# Shaping a minibinder for a DUF6455 protein

A phenylalanine juts from one of the target's helices, its aromatic ring flanked by acidic side chains. It is a landmark of this site on the DUF6455 domain-containing protein from Methyloceanibacter, paired here with a helical minibinder of 68 residues. All structures and binding outcomes below come from computation, with nothing measured at the bench.

Target sequence: MTDPKPELAGFHRQVLMEDMMETVGVEQFDVVDLDGGQSYIRARANCHACECKDACSNWLSANAAGDPQPFCPNASLFQTVKG

Starting binder: SKYAELIKSLASQTPKTTELVYFILDTIKVILNLVEKSPKVSKKEKKAVKKAGKKAVKKLKKIAKKLN

Predicted structure:
């Protein structure tokens, strides 16, 4: 079986982080602009390595809204940007 | 520009797996799109970021070929 296309793997991960940020009210560009982009890079890496992807997907699917959830490794970052 | 420097810093990484290379490439593509769409970024800065992005993508694709 050939490996999945790299763009598809990146697409899936980006959708989850994008969905989480939209749900909690955080603009992606605001995170990129925060500290020269270091926090944004770390946030993407955190999501890539996250062991809680199922919890994230389930929460987002449940018509979630409001604050970042504790299972998210980026919860404190998103809360900080959100205010 | 700080956005161009961010792209260059991503390109300076030496990922050890093809999966990490494609993760970094995807990250660059997202940042390029965010900068391009932002009304806060000047056209001159957008041009600089796009140029840095092209260089970064080319470098990372070469690394991916070496890992295969």
């Amino acid at each position: 079986m050939t490996d999945p296309k790299p763009e598809l793997a990146g697409f899936h991960r980006q959708v989850l982080m994008e969905d989480m940020m939209e749900t909690v009210g955080v603009e992606q560009f605001d995170v990129v602009d925060l500290d020269g982009g270091q926090s944004y890079i770390r946030a993407r890496a955190n999501c890539h390595a996250c062991e809680c992807k199922d919890a994230c997907s389930n929460w987002l699917s449940a018509n979630a809204a409001g604050d970042p959830q504790p299972f998210c490794p980026n919860a404190s970052l998103f809360q900080t940007v959100k205010g | 520009s700080k956005y161009a420097e961010l792209i260059k810093s991503l390109a300076s990484q030496t990922p050890k797996t093809t999966e990490l290379v494609y993760f970094i490439l995807d990250t660059i593509k997202v940042i390029l799109n965010l900068v391009e769409k932002s009304p806060k970024v000047s056209k001159k800065e957008k041009k600089a970021v796009k140029k840095a992005g092209k260089k970064a993508v080319k470098k990372l694709k070469k690394i991916a070929k070496k890992l295969n």

Every mutation is made in the binder. Each round begins from the template, the best design so far, which at first is the starting binder.

## Round 1

Is predicted binding worse or better with threonine 18 to lysine, valine 30 to alanine and lysine 40 to arginine? Val30, in helix 2, rests on target Gln14, and loop residue Lys40 on target Phe29. Thr18 has no lasting contact.

Result: Better, and this becomes the template. Arg40 stays against the ring and adds a salt bridge to target Asp30, a plausible source of the gain. Ala30 only grazes the surface, and Lys18 stays free. Binder Leu34 gains target Tyr40, while binder Asp26 loses its bridge to target Arg44.

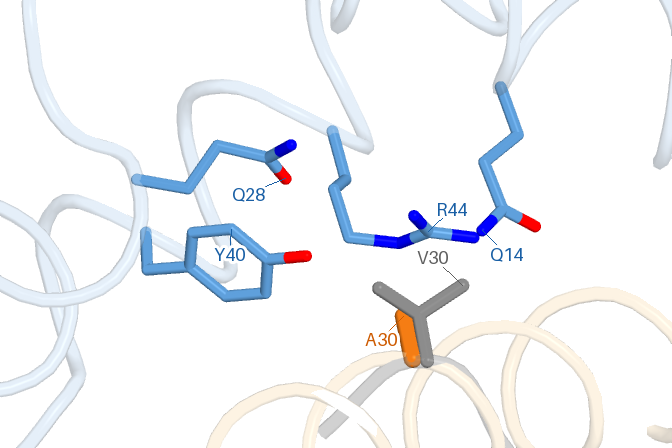
Valine 30 to alanine, with the old side chain gray, the new one orange, and target Gln14, Gln28, Tyr40 and Arg44 blue. These views use one predicted model apiece and draw its polar contacts as dashes; some don't hold up in repeat predictions, and the text doesn't count them.

## Round 2

If tyrosine 3 to arginine, alanine 30 to glycine, isoleucine 31 to threonine and valine 35 to alanine go in, is the complex more or less stable? Tyr3, near the binder's start, touches target Phe29 and Val32 and hydrogen-bonds to target Asp33. Ile31 meets target Tyr40, while Ala30 and Val35 make only glancing contact.

Result: Far less stable, by prediction. No reliable bound arrangement emerges. Lost hydrophobic surface and a glycine loosening helix 2 may both contribute.

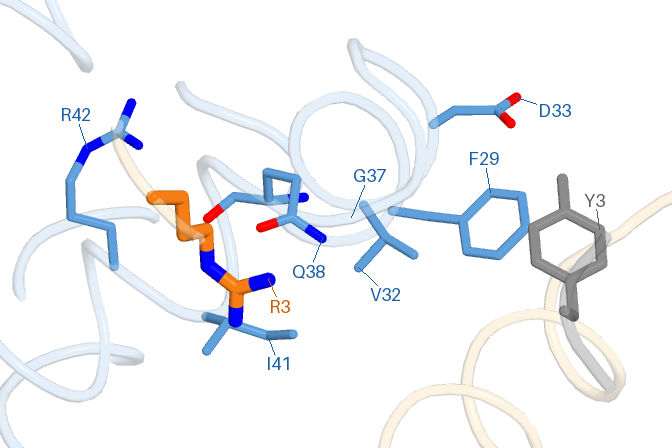
Tyrosine 3 to arginine, overlaid on the template's pose near target Phe29, Val32 and Asp33.

## Round 3

Do lysine 2 to asparagine, tyrosine 3 to arginine, leucine 10 to isoleucine and glutamate 19 to alanine leave affinity intact? Lys2 and Tyr3 both engage target Asp33, Leu10 in helix 1 touches target Ile41, and Glu19 in helix 2 hydrogen-bonds to target His48.

Result: No, predicted affinity drops. Arg3 bridges to target Asp33 and Ile10 keeps its partner, but Asn2 and Ala19 let go. The new bridge probably cannot repay those losses.

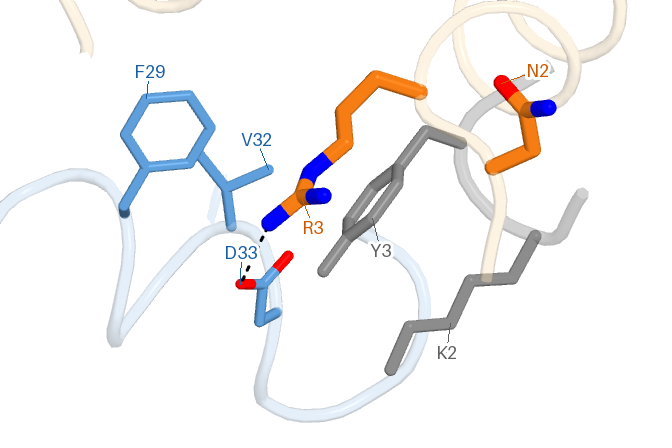
Tyrosine 3 to arginine and lysine 2 to asparagine, beside target Phe29, Val32 and Asp33.

## Round 4

Do threonine 27 to glutamine, valine 35 to isoleucine and valine 41 to aspartate favor or disfavor binding? Thr27, in helix 2, hydrogen-bonds to target Arg44. Loop residue Val41 leans on target Phe29, which binder Val35 just brushes.

Result: They strongly disfavor modelled binding. Gln27 keeps the hydrogen bond, but positions 35 and 41 disengage, and binder Tyr3 loses target Phe29 and Asp33. Aspartate is likely a poor neighbor for a ring already surrounded by acids.

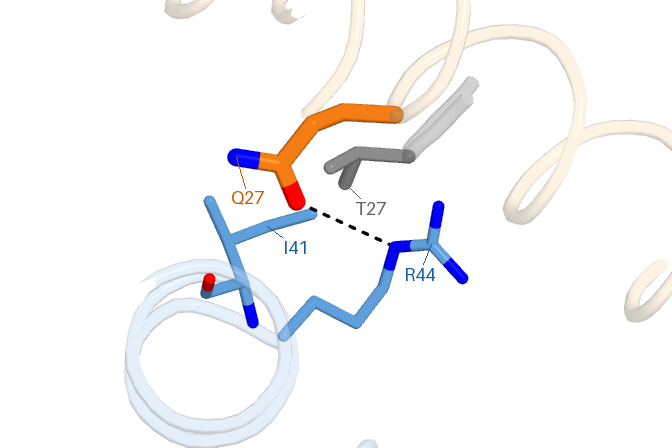
Threonine 27 to glutamine, with target Ile41 and Arg44.

## Round 5

Is binding worse or better with phenylalanine 23 to glutamate, threonine 27 to alanine, alanine 30 to valine and leucine 34 to alanine? Along helix 2, Phe23 covers target Arg44, Ala45 and His48, Thr27 bonds to that arginine, Ala30 skims the surface, and Leu34 meets target Gln28 and Tyr40.

Result: Predicted binding is worse. Glu23 forms a salt bridge with target Arg44, and the other new residues find packing partners. That apparently fails to replace the ring's broad coverage and the threonine's hydrogen bond.

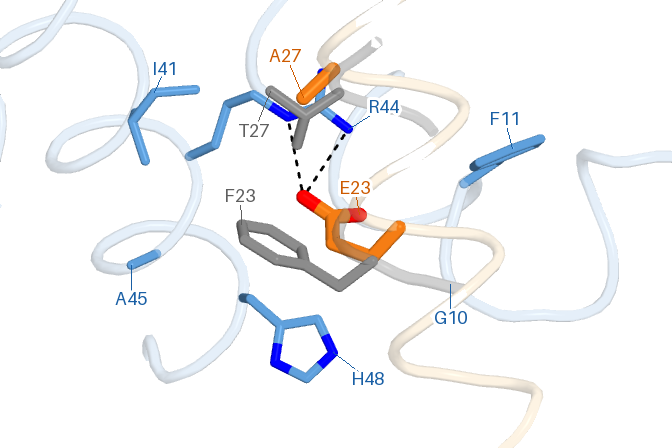
Phenylalanine 23 to glutamate and threonine 27 to alanine, near target Arg44, Ala45 and His48.

## Round 6

With leucine 6 to tyrosine, glutamate 19 to tyrosine, isoleucine 31 to leucine and leucine 34 to alanine, is the complex more or less stable? On the target, the old residues touch Gly37, His48, Tyr40, and the Gln28 and Tyr40 pair, respectively.

Result: Much less stable, as computed. Both tyrosines spread over more surface, while binder Ala34 loses target Tyr40 and binder Phe23 loses target His48. Tyr19 may compete for that histidine, but the contacts do not readily explain so large a fall.

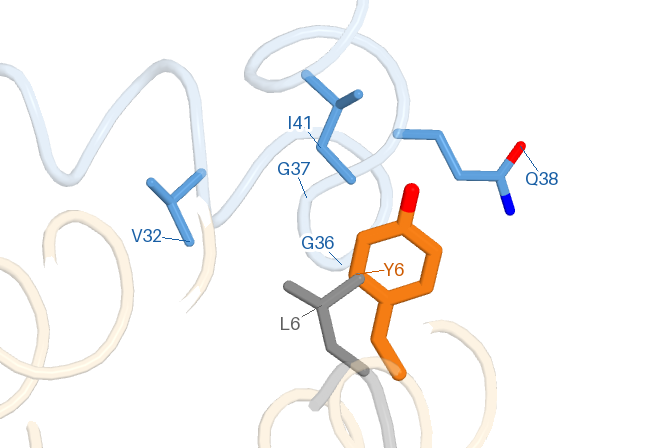
Leucine 6 to tyrosine, with target Gly36, Gly37, Gln38 and Ile41.

## Round 7

Does affinity survive lysine 2 to threonine, leucine 6 to tyrosine, phenylalanine 23 to aspartate and leucine 34 to valine? Lys2 bridges to target Asp33, Leu6 lies on target Gly37, Phe23 covers the patch around target Arg44, and Leu34 meets target Gln28 and Tyr40.

Result: No, expected affinity falls steeply. The binder cannot be placed with confidence. Shrinking two hydrophobic side chains on helix 2, and charging one, is a possible cause.

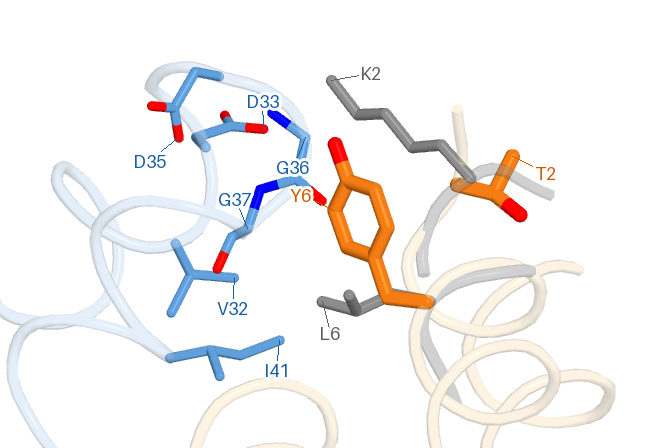
Leucine 6 to tyrosine and lysine 2 to threonine, overlaid on the template's pose near target Asp33 and Gly37.

## Round 8

Do tyrosine 3 to histidine and leucine 34 to isoleucine favor or disfavor binding? Tyr3 contacts target Phe29, Val32 and Asp33, and Leu34 contacts target Gln28 and Tyr40.

Result: They favor predicted binding, and both enter the template. Ile34 keeps the old partners and adds target Phe29 and Val32, suggesting that its branching fits this hydrophobic patch. His3 retains target Phe29 and the hydrogen bond to target Asp33. Binder Arg40 also gains a bridge to target Glu27. Neither mutation can be credited alone.

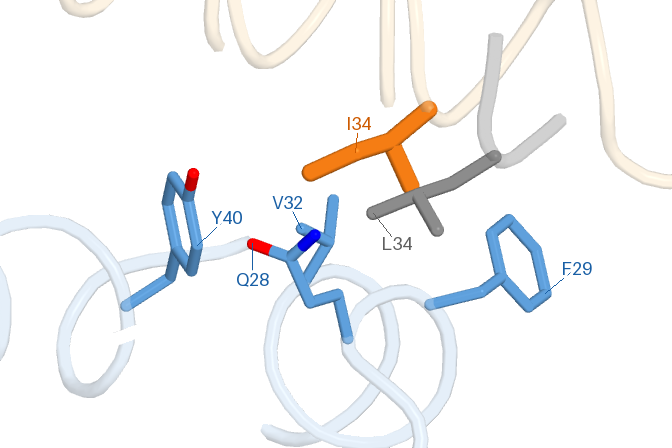
Leucine 34 to isoleucine, among target Gln28, Phe29, Val32 and Tyr40.

## Round 9

Is binding worse or better with serine 9 to methionine, leucine 20 to glycine and isoleucine 24 to leucine? None of these helical residues steadily touches the target.

Result: Neither; predicted binding is about unchanged, and the template stays. Met9 just brushes target Gln38 and the others remain out of contact, which probably explains the indifference.

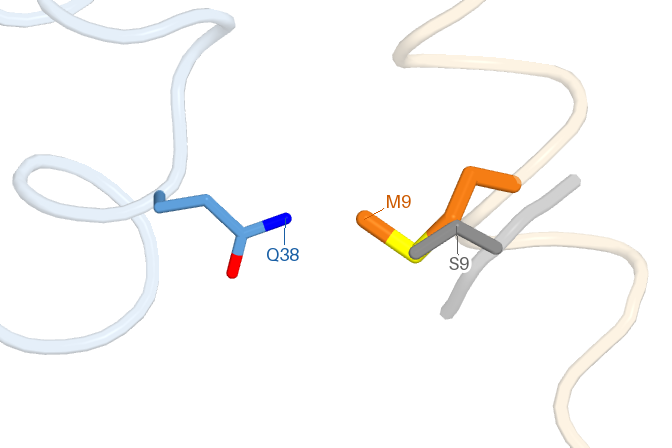
Serine 9 to methionine, beside target Gln38.

## Round 10

If arginine 40 to asparagine and valine 41 to isoleucine go in, is the complex more or less stable? Both loop residues press on target Phe29, and Arg40 bridges to target Glu27 and Asp30.

Result: The modelled complex is far less stable, and its geometry is uncertain. Short, neutral asparagine cannot form those salt bridges, a likely cost, though the bulkier Ile41 may contribute.

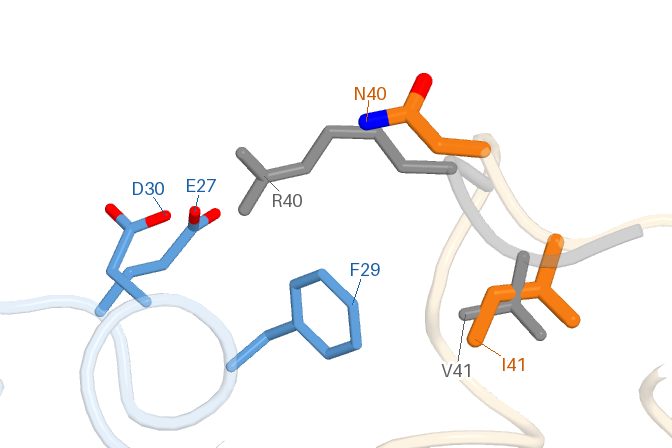
Arginine 40 to asparagine and valine 41 to isoleucine, overlaid on the template's pose near target Glu27, Phe29 and Asp30.

## Round 11

Do leucine 6 to isoleucine, leucine 10 to asparagine, isoleucine 31 to leucine and lysine 54 to asparagine leave affinity intact? Both leucines touch target Ile41, Leu6 also meets target Gly37, and Ile31 rests on target Tyr40. Lys54, in helix 3, has no target partner.

Result: No, computed affinity drops sharply. Leu31 broadens its contacts, but Ile6 and Asn10 lose theirs, and binder Lys2 and His3 release target Asp33. Helix 1 packing may help position the neighboring loop.

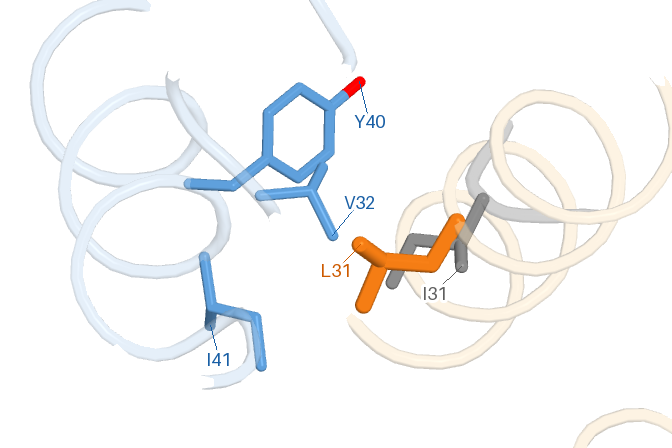
Isoleucine 31 to leucine, with target Val32, Tyr40 and Ile41.

## Round 12

Do histidine 3 to isoleucine, phenylalanine 23 to tyrosine and serine 38 to methionine help or hinder binding? His3 and loop residue Ser38 touch target Phe29, His3 bonds to target Asp33, and Phe23 covers target Arg44, Ala45 and His48.

Result: They hinder predicted binding. Tyr23 hydrogen-bonds to the target backbone and Met38 keeps its partner, but Ile3 touches only target Val32. Binder Lys2 loses target Asp33, and binder Arg40 loses target Glu27 and Phe29. These losses may outweigh the new bonds.

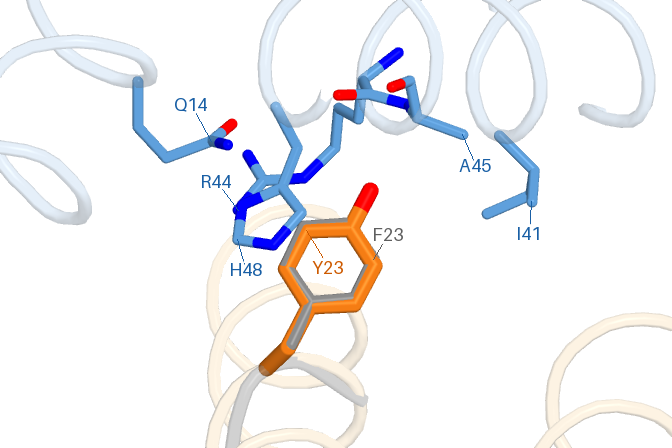
Phenylalanine 23 to tyrosine near target Arg44, Ala45 and His48, with the old binder overlaid on the new pose.

## Round 13

Is binding worse or better with histidine 3 to tryptophan, leucine 6 to serine, serine 38 to isoleucine and arginine 40 to tyrosine? Leu6 touches target Gly37 and Ile41. The others surround target Phe29, with His3 and Arg40 also engaging nearby acids.

Result: Worse, by prediction. Trp3, Ser6 and Tyr40 all form hydrogen bonds, but the arginine's salt bridges vanish, and binder positions 3 and 41 leave target Phe29. A looser grip around that ring is a plausible reason.

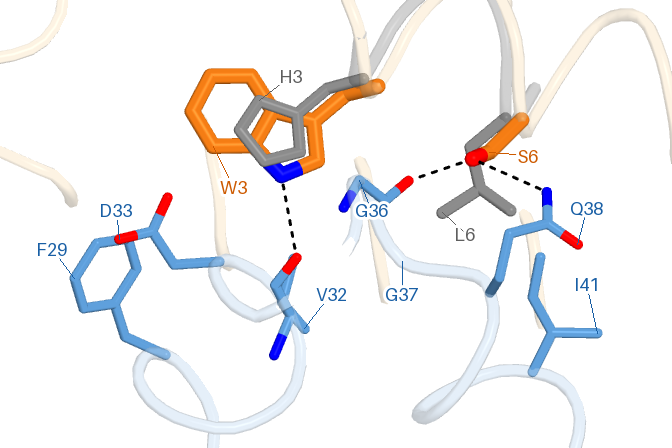
Histidine 3 to tryptophan and leucine 6 to serine near target Val32, Asp33, Gly36 and Gln38, with the old binder overlaid on the new pose.

## Round 14

With threonine 14 to proline, phenylalanine 23 to glutamate, isoleucine 24 to threonine and isoleucine 34 to leucine, is the complex more or less stable? Thr14 and Ile24 lack steady partners. Phe23 covers the patch around target Arg44, and Ile34 the patch around target Phe29.

Result: Far less stable in the prediction, with no dependable placement. Leucine served at position 34 in earlier templates, so suspicion falls more on losing Phe23, although the other mutations could disturb the fold.

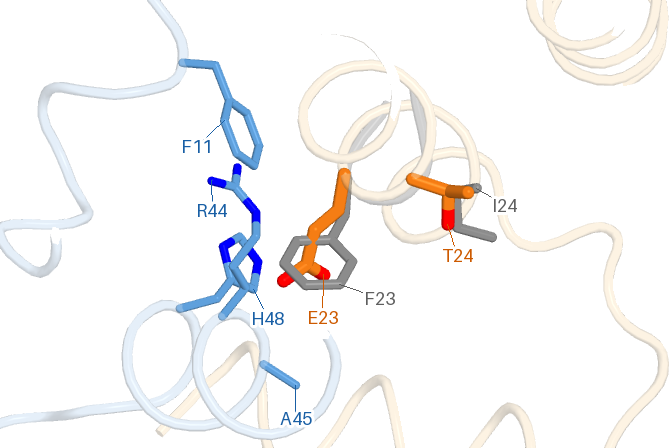
Phenylalanine 23 to glutamate and isoleucine 24 to threonine, overlaid on the template's pose near target Phe11, Arg44, Ala45 and His48.

## Round 15

Is affinity preserved by lysine 2 to tyrosine and isoleucine 34 to methionine? Lys2 pairs with target Asp33, and Ile34 nestles among target Gln28, Phe29, Val32 and Tyr40.

Result: No, predicted affinity falls greatly, and the new contacts are too uncertain to read. Tyrosine removes a positive charge and methionine replaces a compact branch with a flexible chain; either could matter.

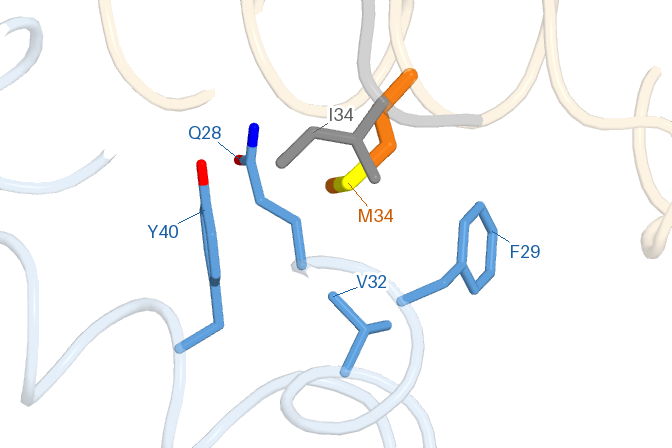
Isoleucine 34 to methionine, with target Gln28, Phe29, Val32 and Tyr40.

## Round 16

Do leucine 6 to tyrosine, alanine 30 to tyrosine, isoleucine 31 to leucine and serine 38 to leucine favor or disfavor binding? Leu6 meets target Gly37 and Ile41, Ala30 skims target Tyr40 and Arg44, Ile31 touches target Tyr40, and Ser38 touches target Phe29.

Result: They heavily disfavor computed binding, leaving no trustworthy arrangement. The added bulk may crowd surfaces that already lie close together.

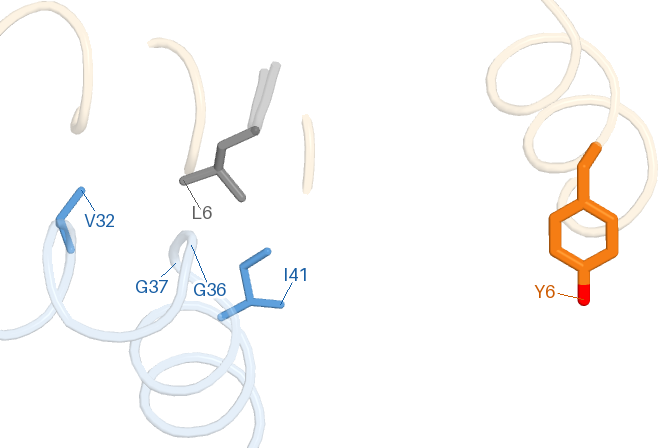
Leucine 6 to tyrosine, overlaid on the template's pose near target Val32, Gly36, Gly37 and Ile41.

## Round 17

Is binding worse or better with histidine 3 to glutamine and phenylalanine 23 to lysine? His3 engages target Phe29 and Asp33, while Phe23 lies across target Arg44, Ala45 and His48.

Result: Predicted binding is much worse, and the binder's position is unresolved. Both aromatic rings are gone, and lysine may also be repelled by target Arg44.

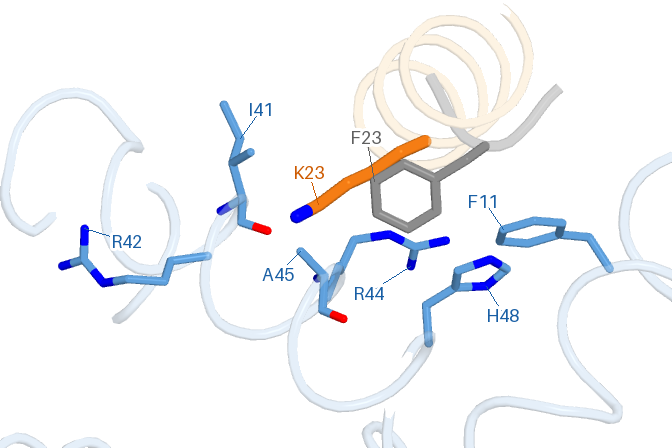
Phenylalanine 23 to lysine, overlaid on the template's pose near target Arg44, Ala45 and His48.

## Round 18

If serine 9 to methionine, threonine 14 to lysine, isoleucine 28 to threonine and lysine 51 to arginine go in, is the complex more or less stable? These positions span all three helices and a loop, and none holds a lasting target contact.

Result: More stable, as modelled, and this becomes the template. Met9 lightly touches target Ile41, and the others stay free. The contacts do not explain the gain, and Met9 brings no evident benefit with its round 9 companions.

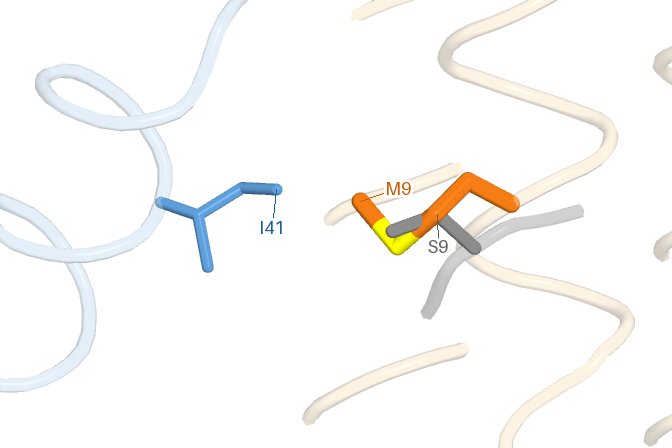
Serine 9 to methionine, beside target Ile41.

## Round 19

Do alanine 11 to glycine and valine 21 to alanine leave affinity intact? These residues, in helices 1 and 2, have no steady target partners.

Result: Yes, expected affinity is about the same, and the template stays. Binder Lys2 gains a hydrogen bond to the backbone of target Asp33. Neither new residue engages the target, which probably explains the tolerance.

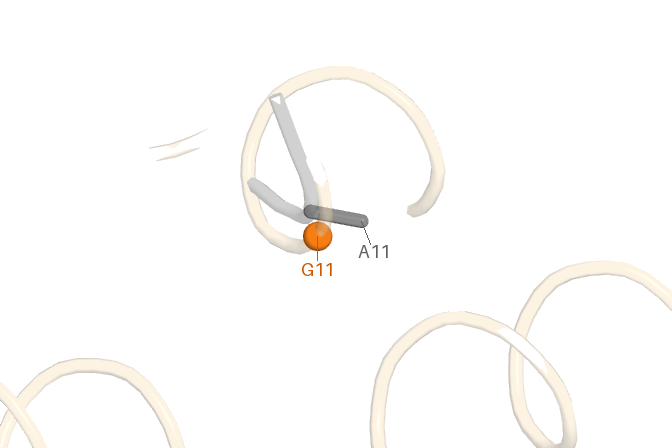
Alanine 11 to glycine, with no target residue near enough to draw.

## What does this target want from a binder?

The best design comes from round 18 and carries the mutations of rounds 1, 8 and 18. Its predicted binding is far better than the starting binder's, and its interface is modelled with confidence.

Final binder: SKHAELIKMLASQKPKTKELVYFILDTTKAILNIVEKSPRVSKKEKKAVKRAGKKAVKKLKKIAKKLN

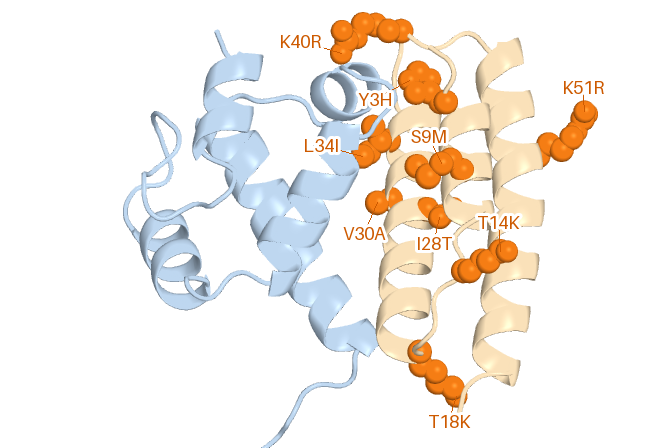
The final complex, with the target pale blue, the binder pale orange and side chains that differ from the start as orange spheres.

Because every round combines mutations, preferences at single positions are inferences. Around target Phe29, the predictions favor a close collar of binder His3, Ile34, Ser38, Arg40 and Val41. Position 34 suits a branched hydrophobic side chain, preferably isoleucine, and position 41 a small nonpolar one. Position 40 suits arginine, which lies against the ring while pairing with target Glu27 and Asp30. Position 3 suits a modest ring that can hydrogen-bond to target Asp33.

Further along the site, the predictions favor phenylalanine at binder position 23, across target Arg44, Ala45 and His48, flanked by hydrogen bonds from binder Thr27 and Glu19. Binder Leu6, Leu10 and Ile31 supply aliphatic packing against target Gly37, Ile41 and Tyr40, respectively.

The predictions argue against charge at binder position 23, an acid at 41, losing the positive charge at 40, tyrosine at 6 or 30, and small polar replacements for Leu6 or Leu10. Extra contacts alone are a poor guide, since several variants gain them while giving up established ones and are predicted to bind less well.